# Editing an antibody Fv against a Bacteroidota RNA-binding protein

The target, an RNA-binding protein from Bacteroidota, or possibly one domain of it: MRIHISNLHSNMLESDLQRLFSSYGEVEDVELVRDKLNNRSHGRAYVKMPVSGQAELAVSGLNGMVLQGKKIAVEQVMYDPVPHSSWSHTRDM

The starting Fv, numbered sequentially along each chain: VH: EVQLVESGGGVVQPGGSLRLSCVASGFTFSSYAMNWVRQAPGKGLEWVAFVGSGGIPKYYAESVRGRFTISRDDSKNTVFLQMDSLRPEDTAIYYCAKSSDDGERKQLLSVLDHWGQGTLVTVSS VL: QSALTQPASVSGSPGQSITISCTGTTSDVEDLYYVSWYQQHPGKAPKAIIFDNSKRPSGISNRFSGSKFGNTASLTISGLQAEDEADYYCAAPSLSFEYLFGGGTKVTVL

Predicted structure:
Amino acid sequence: MRIHISNLHSNMLESDLQRLFSSYGEVEDVELVRDKLNNRSHGRAYVKMPVSGQAELAVSGLNGMVLQGKKIAVEQVMYDPVPHSSWSHTRDM
Amino acid sequence: EVQLVESGGGVVQPGGSLRLSCVASGFTFSSYAMNWVRQAPGKGLEWVAFVGSGGIPKYYAESVRGRFTISRDDSKNTVFLQMDSLRPEDTAIYYCAKSSDDGERKQLLSVLDHWGQGTLVTVSS
Amino acid sequence: QSALTQPASVSGSPGQSITISCTGTTSDVEDLYYVSWYQQHPGKAPKAIIFDNSKRPSGISNRFSGSKFGNTASLTISGLQAEDEADYYCAAPSLSFEYLFGGGTKVTVL
Repeated sequence: MRIHISNLHSNMLESDLQRLFSSYGEVEDVELVRDKLNNRSHGRAYVKMPVSGQAELAVSGLNGMVLQGKKIAVEQVMYDPVPHSSWSHTRDM
Repeated sequence: EVQLVESGGGVVQPGGSLRLSCVASGFTFSSYAMNWVRQAPGKGLEWVAFVGSGGIPKYYAESVRGRFTISRDDSKNTVFLQMDSLRPEDTAIYYCAKSSDDGERKQLLSVLDHWGQGTLVTVSS
Repeated sequence: QSALTQPASVSGSPGQSITISCTGTTSDVEDLYYVSWYQQHPGKAPKAIIFDNSKRPSGISNRFSGSKFGNTASLTISGLQAEDEADYYCAAPSLSFEYLFGGGTKVTVL
């Protein structure tokens, strides 16, 4: 299960997110979303938890949690993002 | 009134184990996170461990990670600290403390608004 | 060395005001959010006297006030009294999910 997190403090590290979610279960991957030009955090991340029951507990337990004065949003990614049309090679719509 | 009563302290040798208990009353125990805080003789306060309402999440100070385990039994209004591989530097008074957050604000590691009297753990050979 | 730095001691005469500082020294505590202050008399458990930087729990005298500016929090005790002689600790949550205490400040009433 893939999880999206937003409204993170700018000093949050991937290791901090690993620690945050690992209390709920196995964490396969953590990715902070960063600006390509300056490598600054956008306050968003993705976490992959392979066991869906553990991931559901993490979403319900962490969504709306206040961390360092910021109320984070934690949500299940229900589907893979559809590529932007400039990224679709020859998709007929 | 809120009351927190620790027990299970004592004298153990290095490498030994102890299990601390803290019985709570006067509030809806299941709604609040619980903590252990220790104080070595003549020293300052050191936070040890946190357990969220419902038993998750759990967090530990680096100095005890892998050796100590916090847990709770909401049916008995009790929080526990299992201490394994004890070292002389673990000698301290161990306090049970209640977080102020009741889950409405979801404030992780909120203020410790009520404390027990503490239980003494002595690790010496 | 604590990530939250406090002076080791502060003293004052009865009726005076004193201020105890608490400064975050690492990026883990750079934004001191939700600072709490604890009072501990000898042989007693600590007691929360300030939370959320400046709020007082019920039953705490308004002689105790807290503030925060940048990475420094302050506790001010006005109208200093003999019973204020105690150890005082600041505390704050860290980004690494620890609850960090300052090293403590001994207040002496002269």

Every structure and binding outcome here comes from computation rather than experiment.

## Heavy-chain K106M + light-chain S96Q

Is this variant a poorer binder than its parent, the starting design? Yes, it is predicted to be far poorer, and neither edit is kept. Heavy-chain K106 lies against target G64 and M65 and hydrogen-bonds to the backbone of S60 and N63, using an amine that methionine lacks. Light-chain S96 only grazes target D16 and R19. The variant cannot be placed reliably, so blaming the missing amine is an inference.

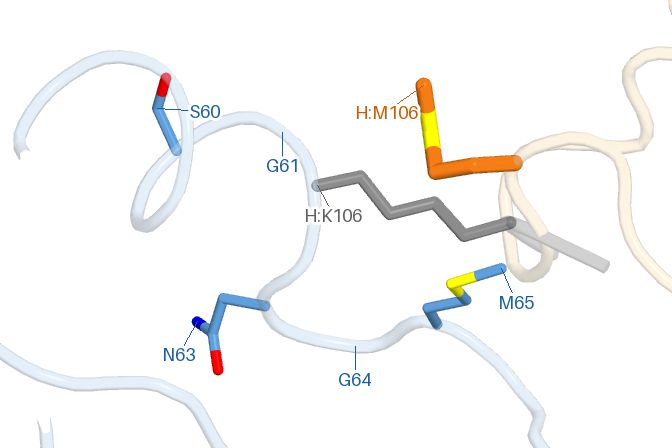
Heavy-chain K106M (old side chain gray, new orange) with target S60, G61, N63, G64 and M65 (blue). Throughout, dashed lines are the polar contacts of just the one model drawn; the discussion ignores those that don't recur across predictions.

## Light-chain Y34D + P93L

Could you tell me whether these edits improve affinity? No, predicted affinity drops, and the parent stays. Light-chain Y34 rests on target V66 and G69, whereas aspartate scarcely reaches V66, probably sacrificing hydrophobic contact. Light-chain L93 keeps the backbone hydrogen bond to target Q68, but light-chain D31 loses its bond to target H9.

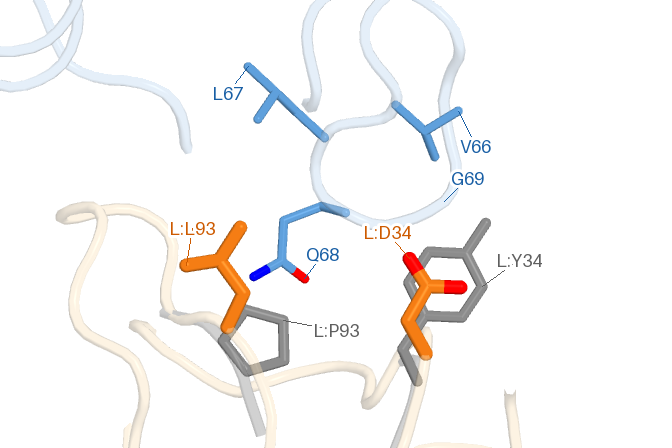
Light-chain Y34D + P93L with target V66, L67, Q68 and G69.

## Light-chain Y33D + S96P

Should we call this a gain-of-binding variant? No, it loses much of its predicted binding and is discarded. In the parent, light-chain Y33 covers target Q68 and G69, and light-chain S96 skims D16 and R19. Proline might distort CDR-L3, but no dependable complex emerges to show it.

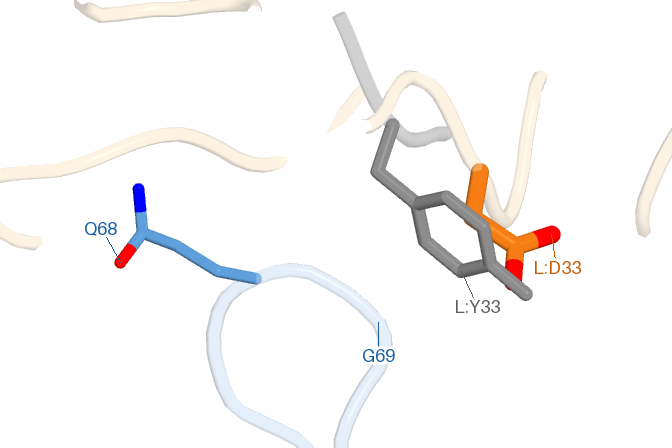
Light-chain Y33D with target Q68 and G69.

## Heavy-chain S53N + light-chain F97V

Up, down or flat: where does binding go? Up, by prediction, and this variant becomes the parent. Light-chain F97 contacts target M12, D16, R19, L20 and L67, while valine retains only L20. Backbone hydrogen bonds appear from light-chain S27 to target N11 and light-chain S96 to target R19, so the smaller residue may let the loops settle. Heavy-chain 53 makes no lasting contact either way, though it could contribute indirectly.

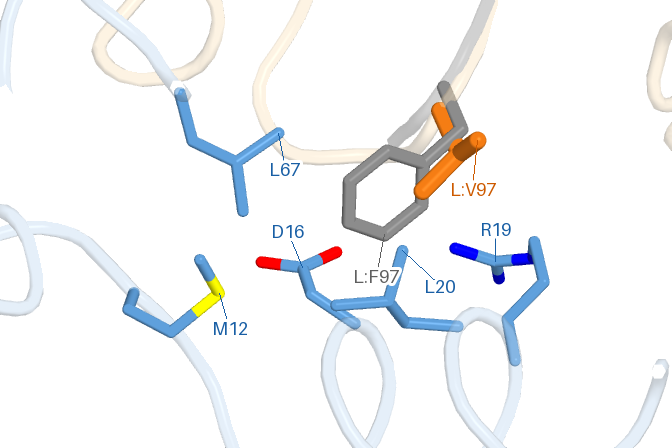
Light-chain F97V with target M12, D16, R19, L20 and L67.

## Light-chain V29Y + S96W

Does this variant bind more poorly than the parent? Yes, far more poorly in the model, so it is dropped. Light-chain 29 grazes target Q68 before and after. Light-chain 96 trades its backbone hydrogen bond to target R19 for packing against D16 and R19. Light-chain D31 loses target H9, yet heavy-chain E62 gains a salt bridge to target R19. These mixed changes do not explain so large a fall.

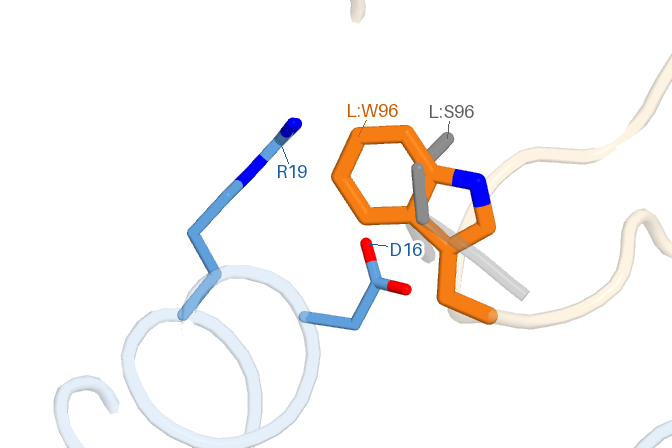
Light-chain S96W with target D16 and R19.

## Heavy-chain Y59G + L108W

Can anyone say whether this pair improves affinity? No, computed affinity falls, and the parent stands. Heavy-chain W108 extends beyond target M65 to L20, S23 and L62. Glycine, however, gives up heavy-chain Y59's packing on target L20 and S23 and its hydrogen bond to the L20 backbone. That loss may outweigh the added contact.

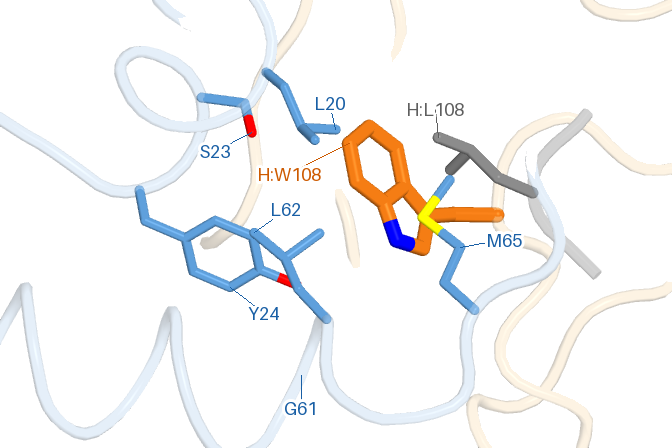
Heavy-chain L108W with target L20, S23, Y24, G61, L62 and M65.

## Heavy-chain Y59N + light-chain S96P

Does this count as a gain of binding? No, the predicted loss is large, and both edits go. With no trustworthy bound structure, we can only infer why. Asparagine lacks the ring that meets target L20 and S23, and proline could disturb light-chain 96's backbone bond to target R19.

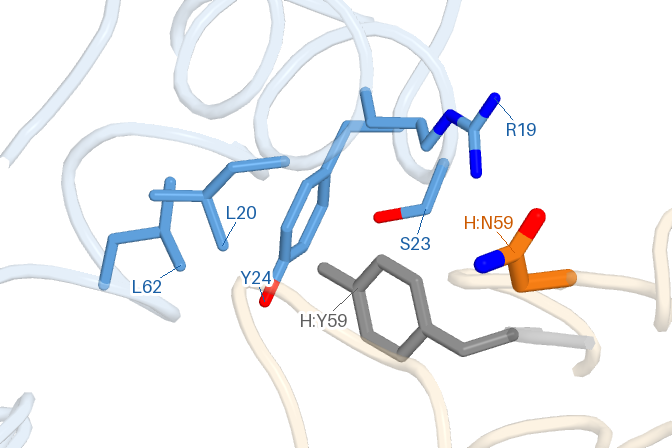
Heavy-chain Y59N with target R19, L20, S23, Y24 and L62.

## Heavy-chain P57V + light-chain S27G

Does binding rise, fall or hold? It is predicted to fall steeply, so we keep the parent. There, heavy-chain P57 sits against target Y24, and light-chain S27 makes a backbone bond to target N11. Both edits could loosen their loops, although the variant's placement is too uncertain to tell.

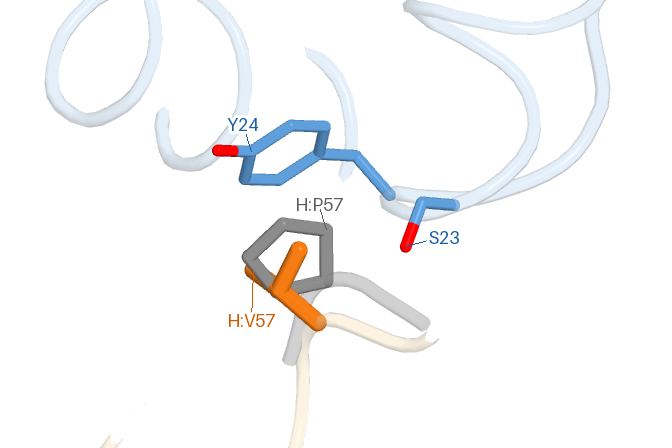
Heavy-chain P57V with target S23 and Y24.

## Heavy-chain Y59D + light-chain Y33Q

Is this a weaker binder than the parent? Yes, it is modelled as much weaker, with no reliable arrangement, and is set aside. The edits remove the rings facing target L20 and S23 (heavy-chain) and Q68 and G69 (light-chain). A short, charged aspartate probably suits the hydrophobic L20 poorly.

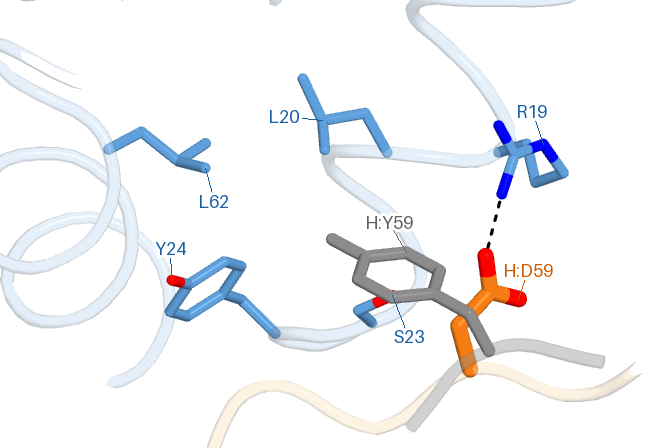
Heavy-chain Y59D with target R19, L20, S23, Y24 and L62.

## Heavy-chain I56A + light-chain D28E

Would you tell me whether affinity improves here? No, predicted affinity declines, and neither edit survives. Light-chain E28 escapes the like charge of target D16 and brushes Q68. Alanine loses heavy-chain I56's hydrophobic contact with target Y24, which seems the likelier cost.

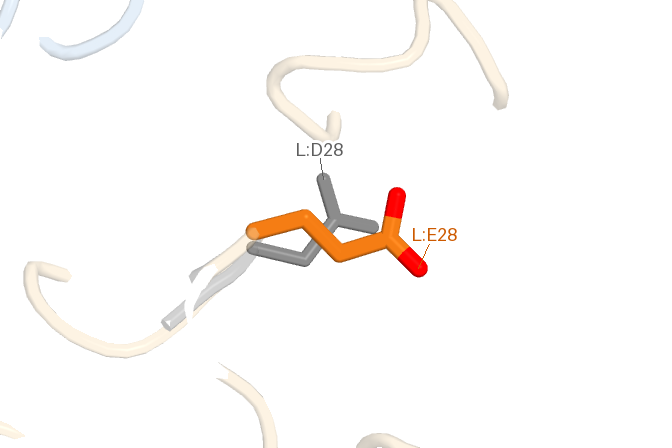
Light-chain D28E, with no target residue near enough to draw.

## Light-chain Y34V + V97G

Should this be considered a gain-of-binding variant? No, computed binding falls sharply, and the parent remains. Light-chain 34 lets go of target V66, and light-chain G97 hardly reaches target L20. Light-chain S96 also loses its bond to target R19. New contacts, including light-chain Y33 against target V66, apparently cannot compensate.

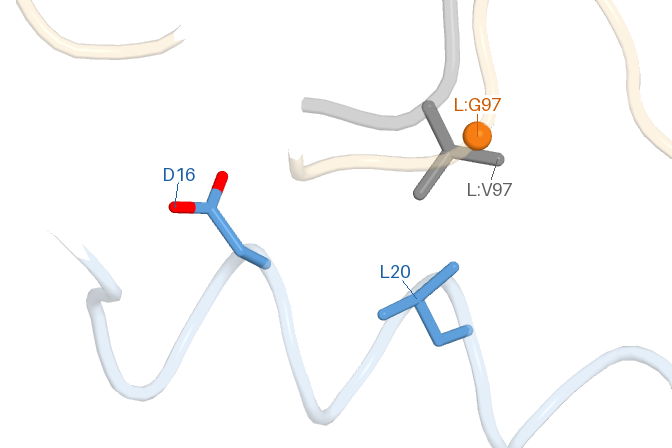
Light-chain V97G with target D16 and L20.

## Heavy-chain Y59F + light-chain S94G

Up, down or flat after these edits? Predicted binding is down, so they are left behind. Heavy-chain F59 still meets target L20 but loses S23 and, lacking a hydroxyl, the bond to L20's backbone. Light-chain 94 skims target Q68 either way. The hydroxyl seems to matter, though glycine's flexibility could also cost something.

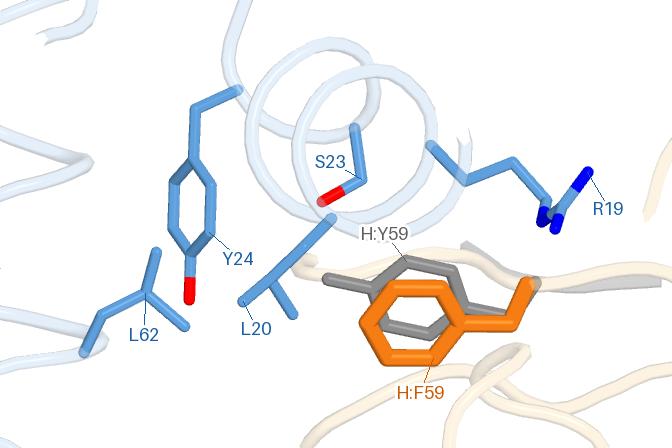
Heavy-chain Y59F with target R19, L20, S23, Y24 and L62.

## Heavy-chain K106R + light-chain D31A

Is this variant poorer than the parent? Yes, its predicted binding is far poorer, and it is rejected. Alanine cannot make light-chain D31's hydrogen bond to target H9. Arginine keeps lysine's charge, but its broader tip may fit the target backbone at S60 and N63 badly. No credible complex forms to distinguish these explanations.

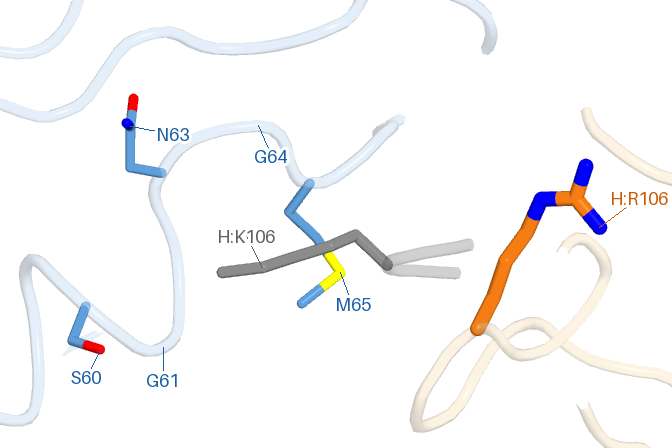
Heavy-chain K106R, overlaid on the parent's pose, with target S60, G61, N63, G64 and M65.

## Heavy-chain P57M + L108M

May I ask whether these methionines improve affinity? No, modelled affinity drops greatly, leaving the parent in place. Heavy-chain P57 and L108 touch target Y24 and M65, respectively. Flexible methionines may preserve hydrophobicity while losing shape, but their contacts cannot be assigned with confidence.

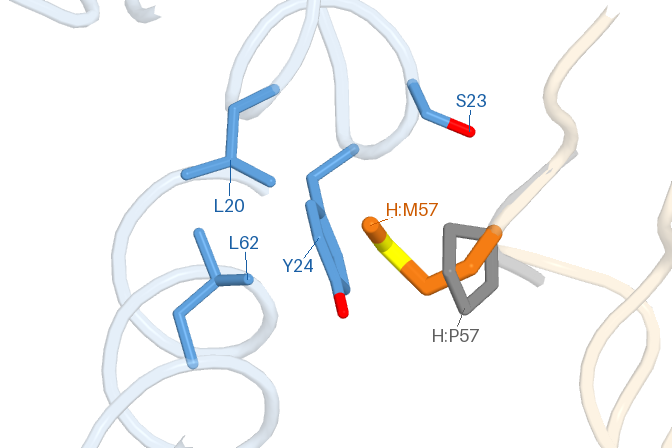
Heavy-chain P57M, overlaid on the parent's pose, with target L20, S23, Y24 and L62.

## Heavy-chain R105V + light-chain P93D

Is this a gain-of-binding variant? Yes, it gains predicted binding and becomes the parent. Heavy-chain V105 meets target V66, where arginine had no stable contact. Light-chain D93 keeps the backbone bond to target Q68, adds further hydrogen bonds to it, and lies against L67 and Q68. Heavy-chain I56 gains target L57, and heavy-chain L108 gains target L62 and a backbone bond with V66, while heavy-chain K106 loses its bonds to target S60 and N63. Either edit could drive the improvement.

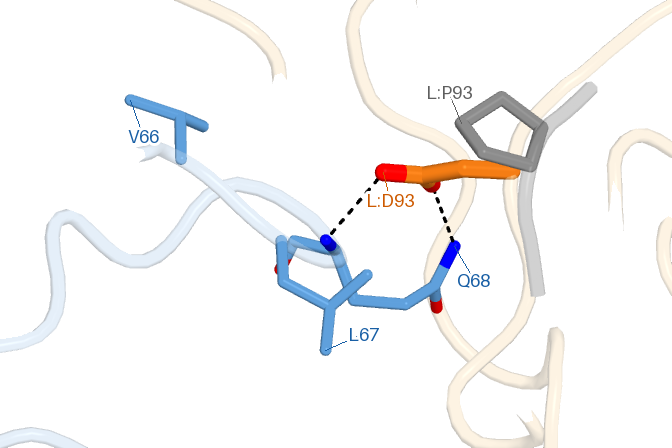
Light-chain P93D with target V66, L67 and Q68.

## Heavy-chain P57L + L108M

Higher, lower or level: where does binding land? Far lower, by prediction, so the parent is unchanged. The edits replace heavy-chain P57 against target Y24 and heavy-chain L108 against target L62 and M65, and no convincing complex results. Proline's rigidity may be important, though it is never edited alone.

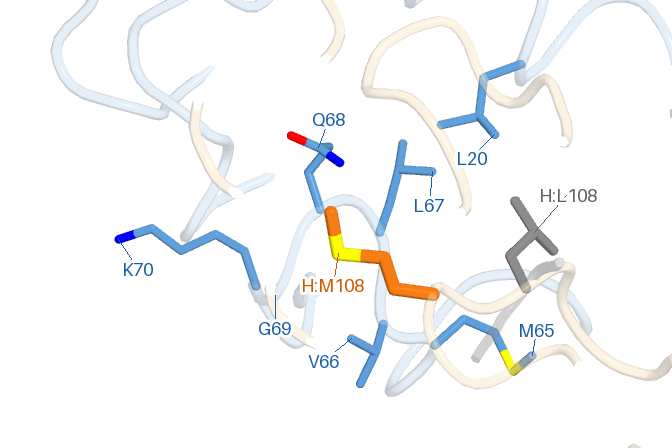
Heavy-chain L108M, overlaid on the parent's pose, with target L20, M65, V66, L67, Q68, G69 and K70.

## Heavy-chain A33G + light-chain Y33D

Is this a poorer binder than the parent? No, it is predicted to be better, and both edits are kept. Light-chain D33 gives up tyrosine's packing on target Q68 and G69, merely brushing G69, and heavy-chain 33 has no steady contact before or after. Heavy-chain K106 now bonds to the target backbone at S60, G61 and N63, while heavy-chain L108 loses target L62 and V66. The edited residues' own contacts do not explain the gain. Y33D's earlier failure may therefore reflect its partner, light-chain S96P, or the different parent.

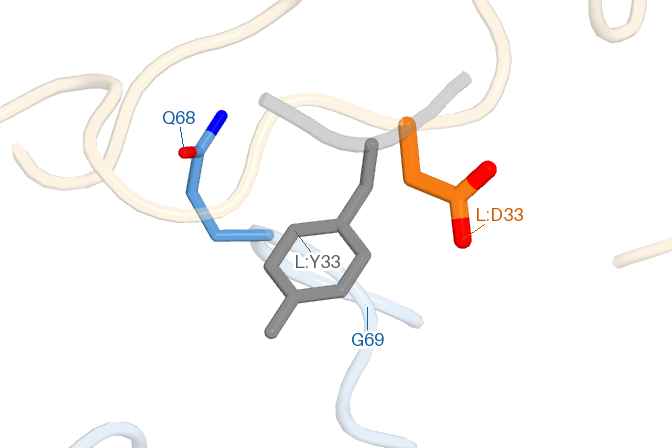
Light-chain Y33D with target Q68 and G69.

## Heavy-chain A33G + S53N + R105V and light-chain Y33D + P93D + F97V

These edits together give the best design, predicted to bind far better than the start, with a confidently modelled interface: VH: EVQLVESGGGVVQPGGSLRLSCVASGFTFSSYGMNWVRQAPGKGLEWVAFVGNGGIPKYYAESVRGRFTISRDDSKNTVFLQMDSLRPEDTAIYYCAKSSDDGEVKQLLSVLDHWGQGTLVTVSS VL: QSALTQPASVSGSPGQSITISCTGTTSDVEDLDYVSWYQQHPGKAPKAIIFDNSKRPSGISNRFSGSKFGNTASLTISGLQAEDEADYYCAADSLSVEYLFGGGTKVTVL

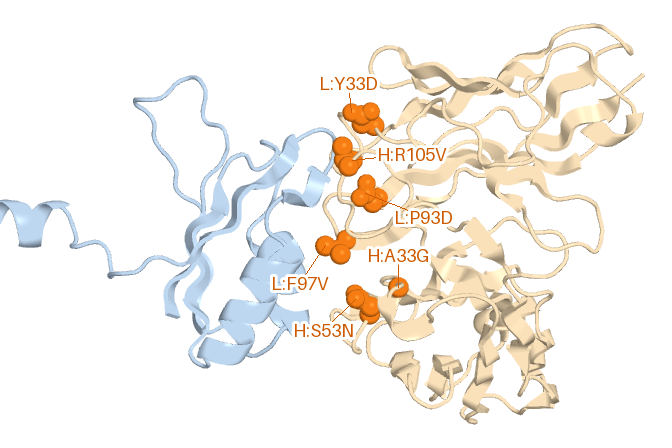
The final complex, with the target pale blue, the binder pale orange and side chains differing from the start as orange spheres.

So what does this target want? Along its helical L20, S23 and Y24, the predictions favor hydrophobic heavy-chain I56, rigid P57 and Y59 with both ring and hydroxyl, plus a compact valine at light-chain 97. Around the target's G64 to V66 strand, they favor nonpolar heavy-chain V105 and L108, aromatic light-chain Y34, and heavy-chain K106 reaching nearby backbone oxygens. At the target's loop residues H9, N11 and Q68, they favor hydrogen-bonding partners such as light-chain E30, D31 and D93, with light-chain L95 packed alongside.

The predictions disfavor replacing heavy-chain P57, Y59 or K106, shrinking heavy-chain I56 or light-chain Y34, and putting proline or a larger side chain at light-chain 96. Because the edits all come in pairs, each single-position preference remains an inference.